# Fitting a minibinder to a nightshade exonuclease domain

A phenylalanine in a loop of the target offers its aromatic ring to the binder's second helix. Around it lies a mixed surface of greasy side chains, charges and backbone groups. The target is a 3'-5' exonuclease domain-containing protein from the Solanaceae, and the binder is a helical miniprotein of 71 residues.

Target sequence: MVLQISIVNLKKENRRREKDFKYNESRWIYDPYNVYVDEHRILTVVTGNYKTVAKWIKEVQNTAPNSKHGFIFVTICVERDPDMSGQHWEIKDSEDYPYDLLQVCTGSHCLLYRLPFPKYDDDPIPKAMKDFFADPKVMVIGMKMRRIMHRLDADFDIKFTNPVDINILAELGLQRHDLDLRHYDLNRLSMTVLGKYWDVIRPEKPIAWFPREARWWRDPMNPEKIKYATVDPYLCFMVSSKILDGMDDTWYPEDFDDFLDKKKKKKSKSKNKRKKKF

Starting binder: SVLDIARKFGMNIKIVFLLNARGIPYSDIVEFLEDERENRRNGRSSDSSRSSRKVREARRVFREILRDLRS

The predicted pose of the binder on its target:
Amino acid sequence: MVLQISIVNLKKENRRREKDFKYNESRWIYDPYNVYVDEHRILTVVTGNYKTVAKWIKEVQNTAPNSKHGFIFVTICVERDPDMSGQHWEIKDSEDYPYDLLQVCTGSHCLLYRLPFPKYDDDPIPKAMKDFFADPKVMVIGMKMRRIMHRLDADFDIKFTNPVDINILAELGLQRHDLDLRHYDLNRLSMTVLGKYWDVIRPEKPIAWFPREARWWRDPMNPEKIKYATVDPYLCFMVSSKILDGMDDTWYPEDFDDFLDKKKKKKSKSKNKRKKKF
Amino acid sequence: SVLDIARKFGMNIKIVFLLNARGIPYSDIVEFLEDERENRRNGRSSDSSRSSRKVREARRVFREILRDLRS
């Protein structure tokens, strides 16, 4: 048993609404999708437009005060388009290429940001996104975060104040020293944390991002690619959320526990409670 | 980093993160946790008269975080 993944193109679903939509300053330049992971619906926005990215970030910030953790966290993934290697011919084959896609997930919302070409495009990374990742109240979680951070800083001047590697988070949160969690891939980590049915069957060959005859800047990204590009940061989010929710006070040093026990005795005395928690 | 501090002191990463998110620099967090560990070895009495202003501030914020997490 594995996760069932499907996708619905919302522009096709809302074609009449789009046609009736009075145009305005191009603020809706994006491709919206519903991606389903079993019964879970993820609203995915695919865009290369920096104004759309800034708007998406601001919408996420508008929900931040309602976080039950007292902070907001997001998960990120990055990808390079193998078909874009020709656009990077000035870079030798043995060198790292800039990322072409930045995937951001929080809750049931996902952004697939088609990154500009750093050497050929003057389009800015929006200040709202840079400020969001640099905000100390935002935890940014991803797999192999050290490499991601290095490349995003070097190529796009994107800096993270509180980055977290998901494998290390799992190591600390699960306390399963018998498991080599640092080397788990995403599927194995998902099955370990979320349960054995949280497995994704992935294609054996890379999915082409665009049809061969497509004009990359005009044509929509392949829906099959959007599906898996959404699933990856979503699995990271669900894993991270489960780990963060499951952490308990026994992670604290014992003398902190003794301090908390003093406050617990005072509360139970004033409340006349028979309950006890340690 | 947040992870390095949490690992070194066996601390819940949410606590270390919230300390930093509330304005306590990483170096002050480390100093606070070192002081608490030393106090534990010396019999639990807080030596707050010897603690730096930065350590006292970090401790105050830590107690606020614990209170907020229990609500």

Every structure and outcome here comes from computational prediction, with nothing measured. That phenylalanine is the target's Phe71. Each design makes one edit to the binder and is compared with the best design so far, initially the starting sequence.

## Helix 2, helix 4 and the first connecting loop

Q: The binder's Ala21, in helix 2, rests against the target's Lys137. Does A21W gain or lose predicted affinity?

A: It loses a great deal of predicted affinity and is dropped. No reliable pose emerges, so there are no new contacts to inspect. Alanine lets a helix lie close to its partner, and tryptophan's double ring probably needs more room than this spot offers.

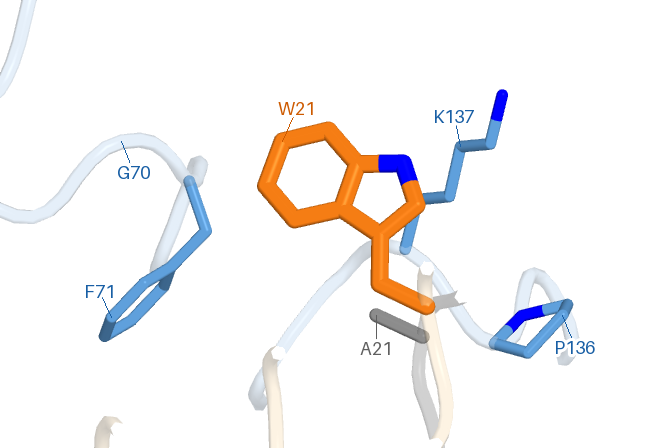
A21W near the target's Phe71, Pro136 and Lys137, with the old side chain in gray, the new one in orange and target residues in blue. Here and below, any dashes link polar atoms that lie close in one sampled model; the description keeps to bonds found in a majority of the models.

Q: The binder's Arg63, in helix 4, packs against the target's Phe259. Is R63V predicted to be better, worse or a tie?

A: A tie, so Arg63 stays. The shorter valine makes no consistent contact with the target, while the binder's Met11 picks up Phe259. Either the arginine contributes little or the methionine makes up for it.

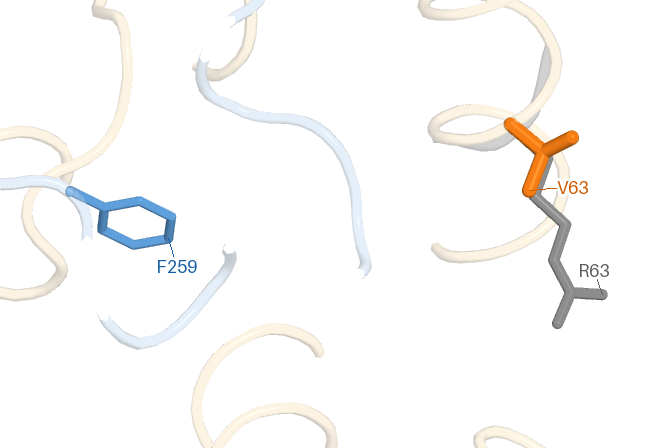
R63V and the target's Phe259.

Q: The binder's Gly10, in the loop between helices 1 and 2, just grazes the target's Pro253. Should I prioritize G10L?

A: No. Predicted binding falls sharply, the binder has no dependable placement, and the edit is discarded. Glycine can adopt backbone angles that other residues find costly, so leucine may strain the turn or crowd the nearby target surface.

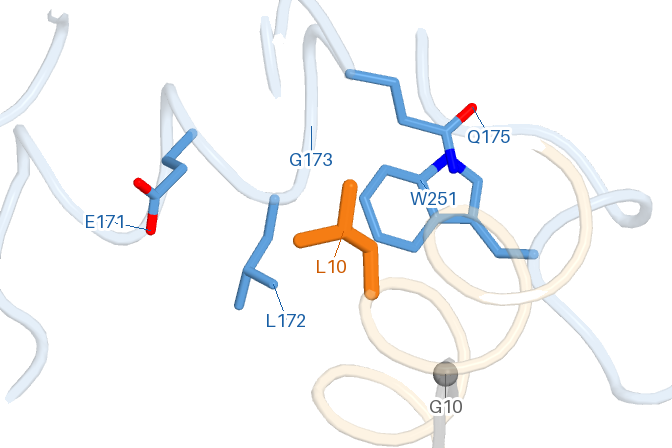
G10L laid onto the earlier design's pose, near the target's Glu171, Leu172 and Trp251.

Q: The binder's Phe62, in helix 4, leans on the target's Phe256. What's the likely effect of F62I?

A: Likely no real change in predicted binding, and the edit is not kept. Isoleucine has no lasting contact with the target, which suggests that the pairing of the two rings is dispensable.

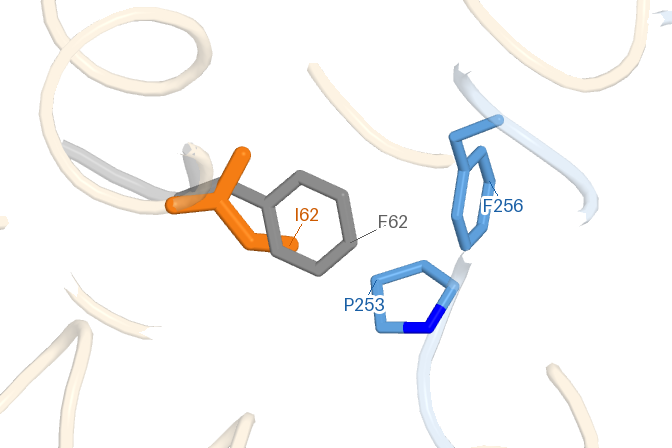
F62I beside the target's Pro253 and Phe256.

Q: F62L puts leucine in place of that same ring against the target's Phe256. Is predicted binding stronger or weaker?

A: Neither; it is about equal, and Phe62 remains. Leucine preserves the contact, and the binder's Arg70 gains a salt bridge to the target's Asp257. Since keeping and losing the Phe256 contact give similar results, position 62 seems to carry little of the interface.

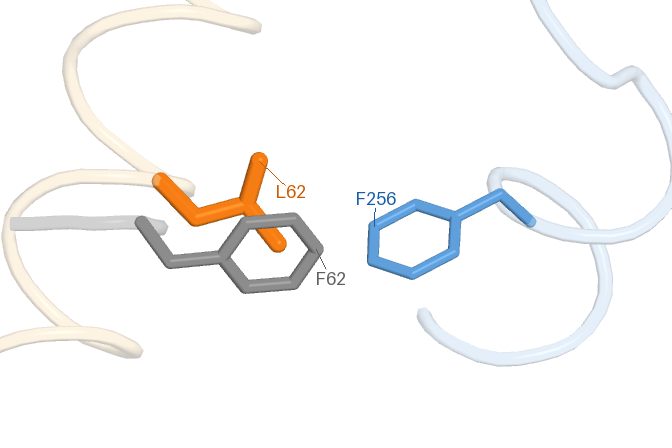
F62L and the target's Phe256.

## Helix 1 and the target's strand

Q: The binder's Leu3, in helix 1, lies against the target's Val164, Asp165 and Ile168. Does L3Q gain or lose predicted affinity?

A: It gains predicted affinity and becomes the best design so far. Gln3 still touches Ile168 and now hydrogen bonds to the backbone of Asp165. Elsewhere, the binder's Ile13 trades the target's Leu169 for Leu172, and the binder's Arg40 reaches the target's Phe259.

The likely reason is that glutamine can do two jobs. Its carbon stem keeps some nonpolar packing, while its amide satisfies a backbone group that leucine can only cover.

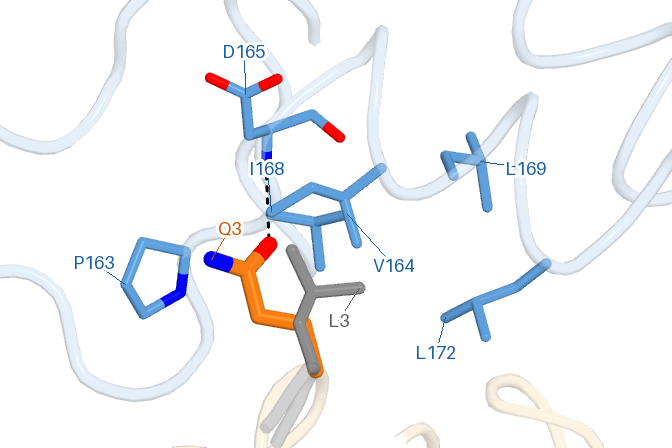
L3Q among the target's Val164, Asp165 and Ile168.

## The flanks of helices 3 and 2

Q: With Gln3 in place, the binder's Arg40, in helix 3, lies on the target's Phe256 and Phe259. Is R40K predicted to be better, worse or a tie?

A: A tie, and Arg40 is retained. The pose shifts, with Lys40 packing against the target's Asp255 and forming a salt bridge to Asp258. The binder's Arg70 also hydrogen bonds to the target's Tyr252. This looks like an even trade of aromatic packing for polar contacts.

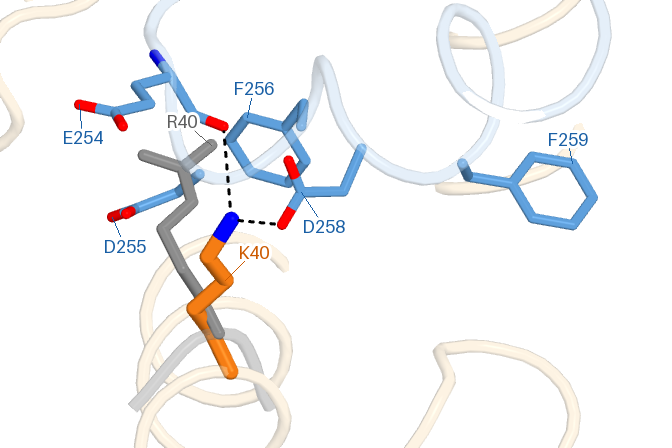
R40K near the target's Asp255, Phe256, Asp258 and Phe259.

Q: The binder's Arg22, in helix 2, has no regular partner on the target. Should I prioritize R22N?

A: There is no particular reason to, as predicted binding is about the same, and the edit is left behind. Asn22 only brushes the target's Lys68, His69 and Lys137.

The binder shifts, bringing its Ile15 onto the target's Trp251. Its Glu64 forms a salt bridge with the target's Lys68, and its Arg40 gives up the target's Phe259 for a salt bridge with Asp257. Removing a positive charge near lysines might be expected to help, but position 22 is perhaps too peripheral.

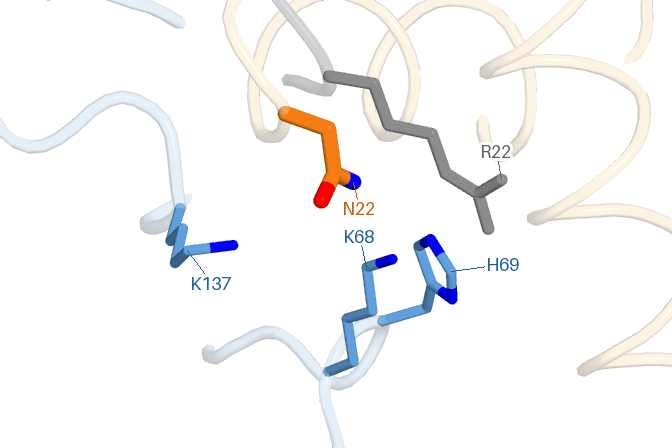
R22N facing the target's Lys68, His69 and Lys137.

## The binder's N-terminus

Q: Ser1, at the very start of the binder, makes no persistent contact with the target. What's the likely effect of S1M?

A: Likely a gain in predicted binding, and the design carrying both L3Q and S1M becomes the best so far. The pose adjusts, and Met1 settles against the target's Arg146, Met149 and Pro163.

Methionine's long, flexible side chain probably covers nonpolar surface that serine cannot reach. Even the target's arginine can contribute to such a patch, through the carbons of its stem.

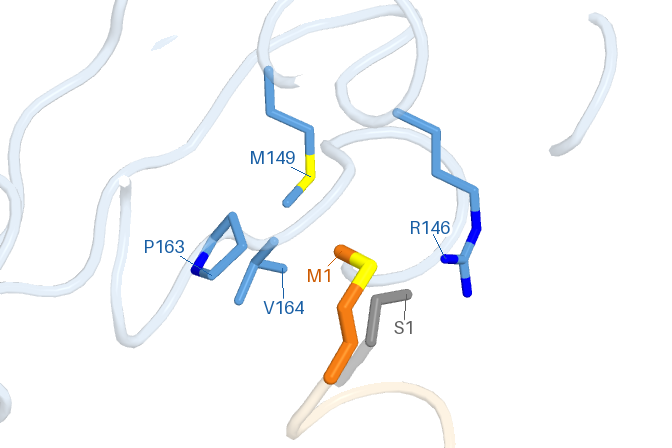
S1M beside the target's Arg146, Met149 and Pro163.

## Around the rim

Q: The binder's Leu66, in helix 4, now packs against the target's Tyr252. Is predicted binding stronger or weaker with L66I?

A: Neither; it is about equal, so Leu66 stays. Isoleucine, which branches closer to the backbone, fails to hold the contact. The binder's Lys14 also loses a hydrogen bond to the target's His69. Neither interaction appears essential.

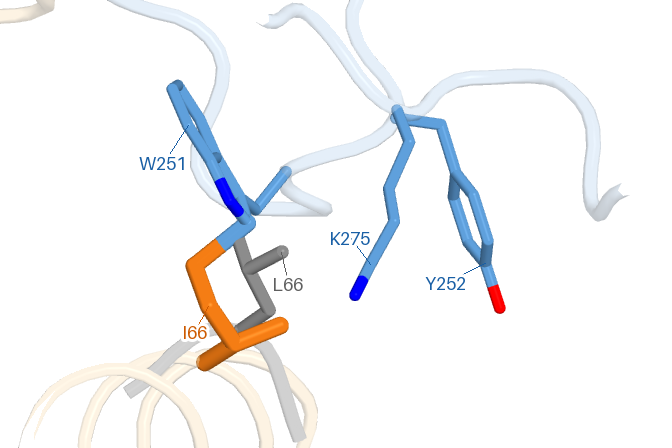
L66I near the target's Trp251 and Tyr252.

Q: With Met1 present, the binder's Arg22 still has no stable target contact. Does R22N gain or lose predicted affinity in this setting?

A: Neither; predicted affinity is essentially unchanged, and Arg22 stays. Asn22 again skims the target's Lys68, His69 and Lys137. The pose moves, and the binder's Lys14 loses both its hydrogen bond and its packing with His69. Similar outcomes in two backgrounds support the idea that position 22 matters little.

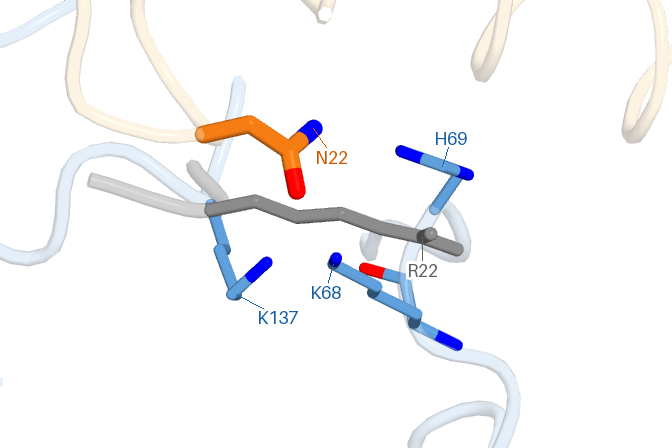
R22N in the Met1 background, with the target's Lys68, His69 and Lys137.

Q: The binder's Arg7, in helix 1, packs on the target's Ile168 and Leu172 and forms a salt bridge with Glu171, but also sits near the like-charged Arg182. Is R7I predicted to be better, worse or a tie?

A: A tie, and the edit is not adopted. Ile7 touches only Leu172. The binder's Lys14 stops packing on the target's His69, and its Arg40 leaves the target's Phe256. Removing arginine takes away an attraction and a repulsion together, and the two may roughly cancel.

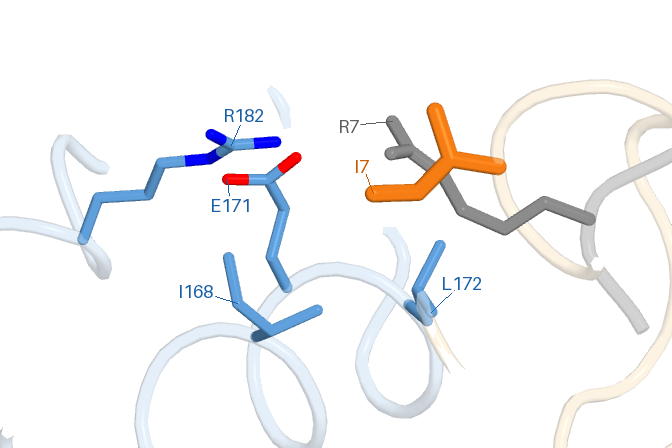
R7I among the target's Ile168, Glu171, Leu172 and Arg182.

Q: The binder's Glu36, in helix 3, touched the target's Phe256 at the start but now has no steady partner. Should I prioritize E36K?

A: Not particularly. Predicted binding holds level, and Glu36 remains. Lys36 forms a salt bridge with the target's Asp255 as the pose shifts. The binder's Phe62, Leu69 and Arg70 meet the target's Asp255, His69 and Phe256 respectively, while its Arg40 loses Phe256.

Lysine suits this acidic stretch, but a salt bridge competing with water often adds little, which may explain the result.

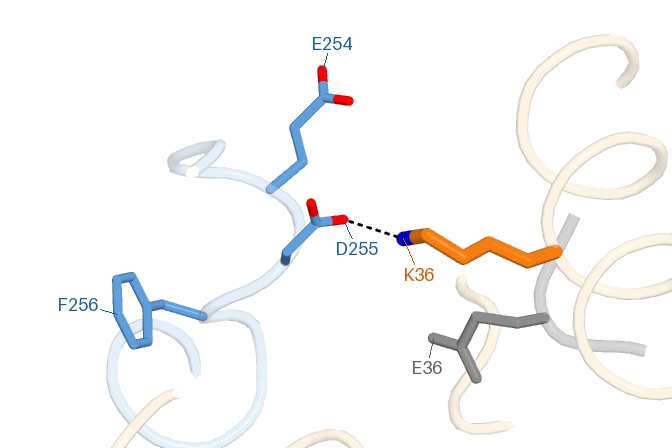
E36K near the target's Glu254, Asp255 and Phe256.

## The inner face of helix 2

Q: The binder's Phe17 nestles among the target's Phe71, Lys137, Val138, Met139 and Asn162. What's the likely effect of F17Y?

A: Likely a large loss in predicted binding, so Phe17 stays. The variant has no trustworthy pose. Tyrosine adds only a hydroxyl, but in a snug pocket that group may clash, or be stripped of water without finding a hydrogen bond partner.

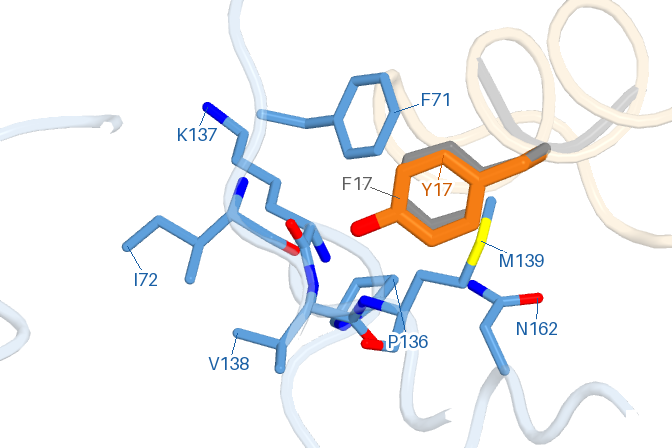
F17Y laid onto the earlier design's pose, among the target's Phe71, Lys137, Val138, Met139 and Asn162.

Q: The binder's Ile13, one helical turn away, packs against the target's Val164, Leu172 and Met247. Is predicted binding stronger or weaker with I13D?

A: Much weaker in the prediction, with no convincing pose, and the edit is rejected. Aspartate probably both removes hydrophobic packing and brings a charge into a greasy patch that cannot compensate for its lost water.

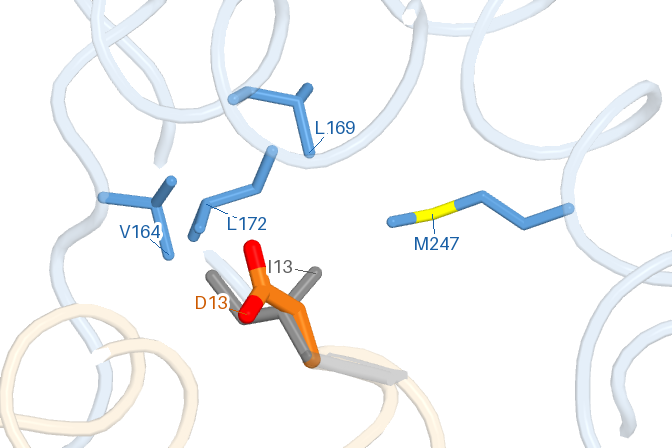
I13D laid onto the earlier design's pose, by the target's Val164, Leu169, Leu172 and Met247.

## What this target wants

The best design overall carries L3Q and S1M. It is predicted to bind far better than the starting binder, and its interface is modelled with confidence.

Final binder: MVQDIARKFGMNIKIVFLLNARGIPYSDIVEFLEDERENRRNGRSSDSSRSSRKVREARRVFREILRDLRS

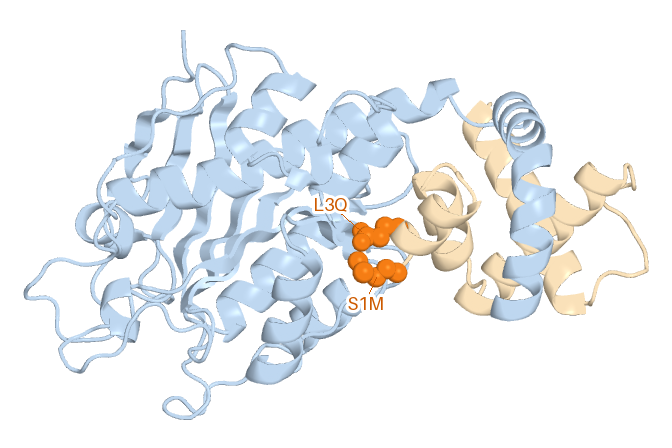
The final complex, with the target in pale blue, the binder in pale orange and the side chains that differ from the start as orange spheres.

The predictions favor a close, nonpolar fit along the binder's helix 2. That means phenylalanine at position 17 in the pocket by the target's Phe71, a hydrophobe such as isoleucine at 13, and a small residue at 21. Glycine is favored at 10, in the preceding loop.

At the N-terminus, they favor a long nonpolar side chain at position 1, against the target's Arg146, Met149 and Pro163. At position 3 they favor an amide that reaches the backbone of the target's Asp165.

Other modelled contacts are never tested by editing. The binder's Asp4 and Lys14 form salt bridges with the target's Arg146 and Asp248 respectively, and its Asn20 and Tyr26 hydrogen bond to the target's Asn162.

Binder positions 7, 22, 36, 40, 62, 63 and 66 tolerate the edits tried, and new salt bridges to the target's acidic stretch bring no clear predicted gain. What the predictions argue against is bulk at 10 or 21, a negative charge at 13, and even one added hydroxyl at 17.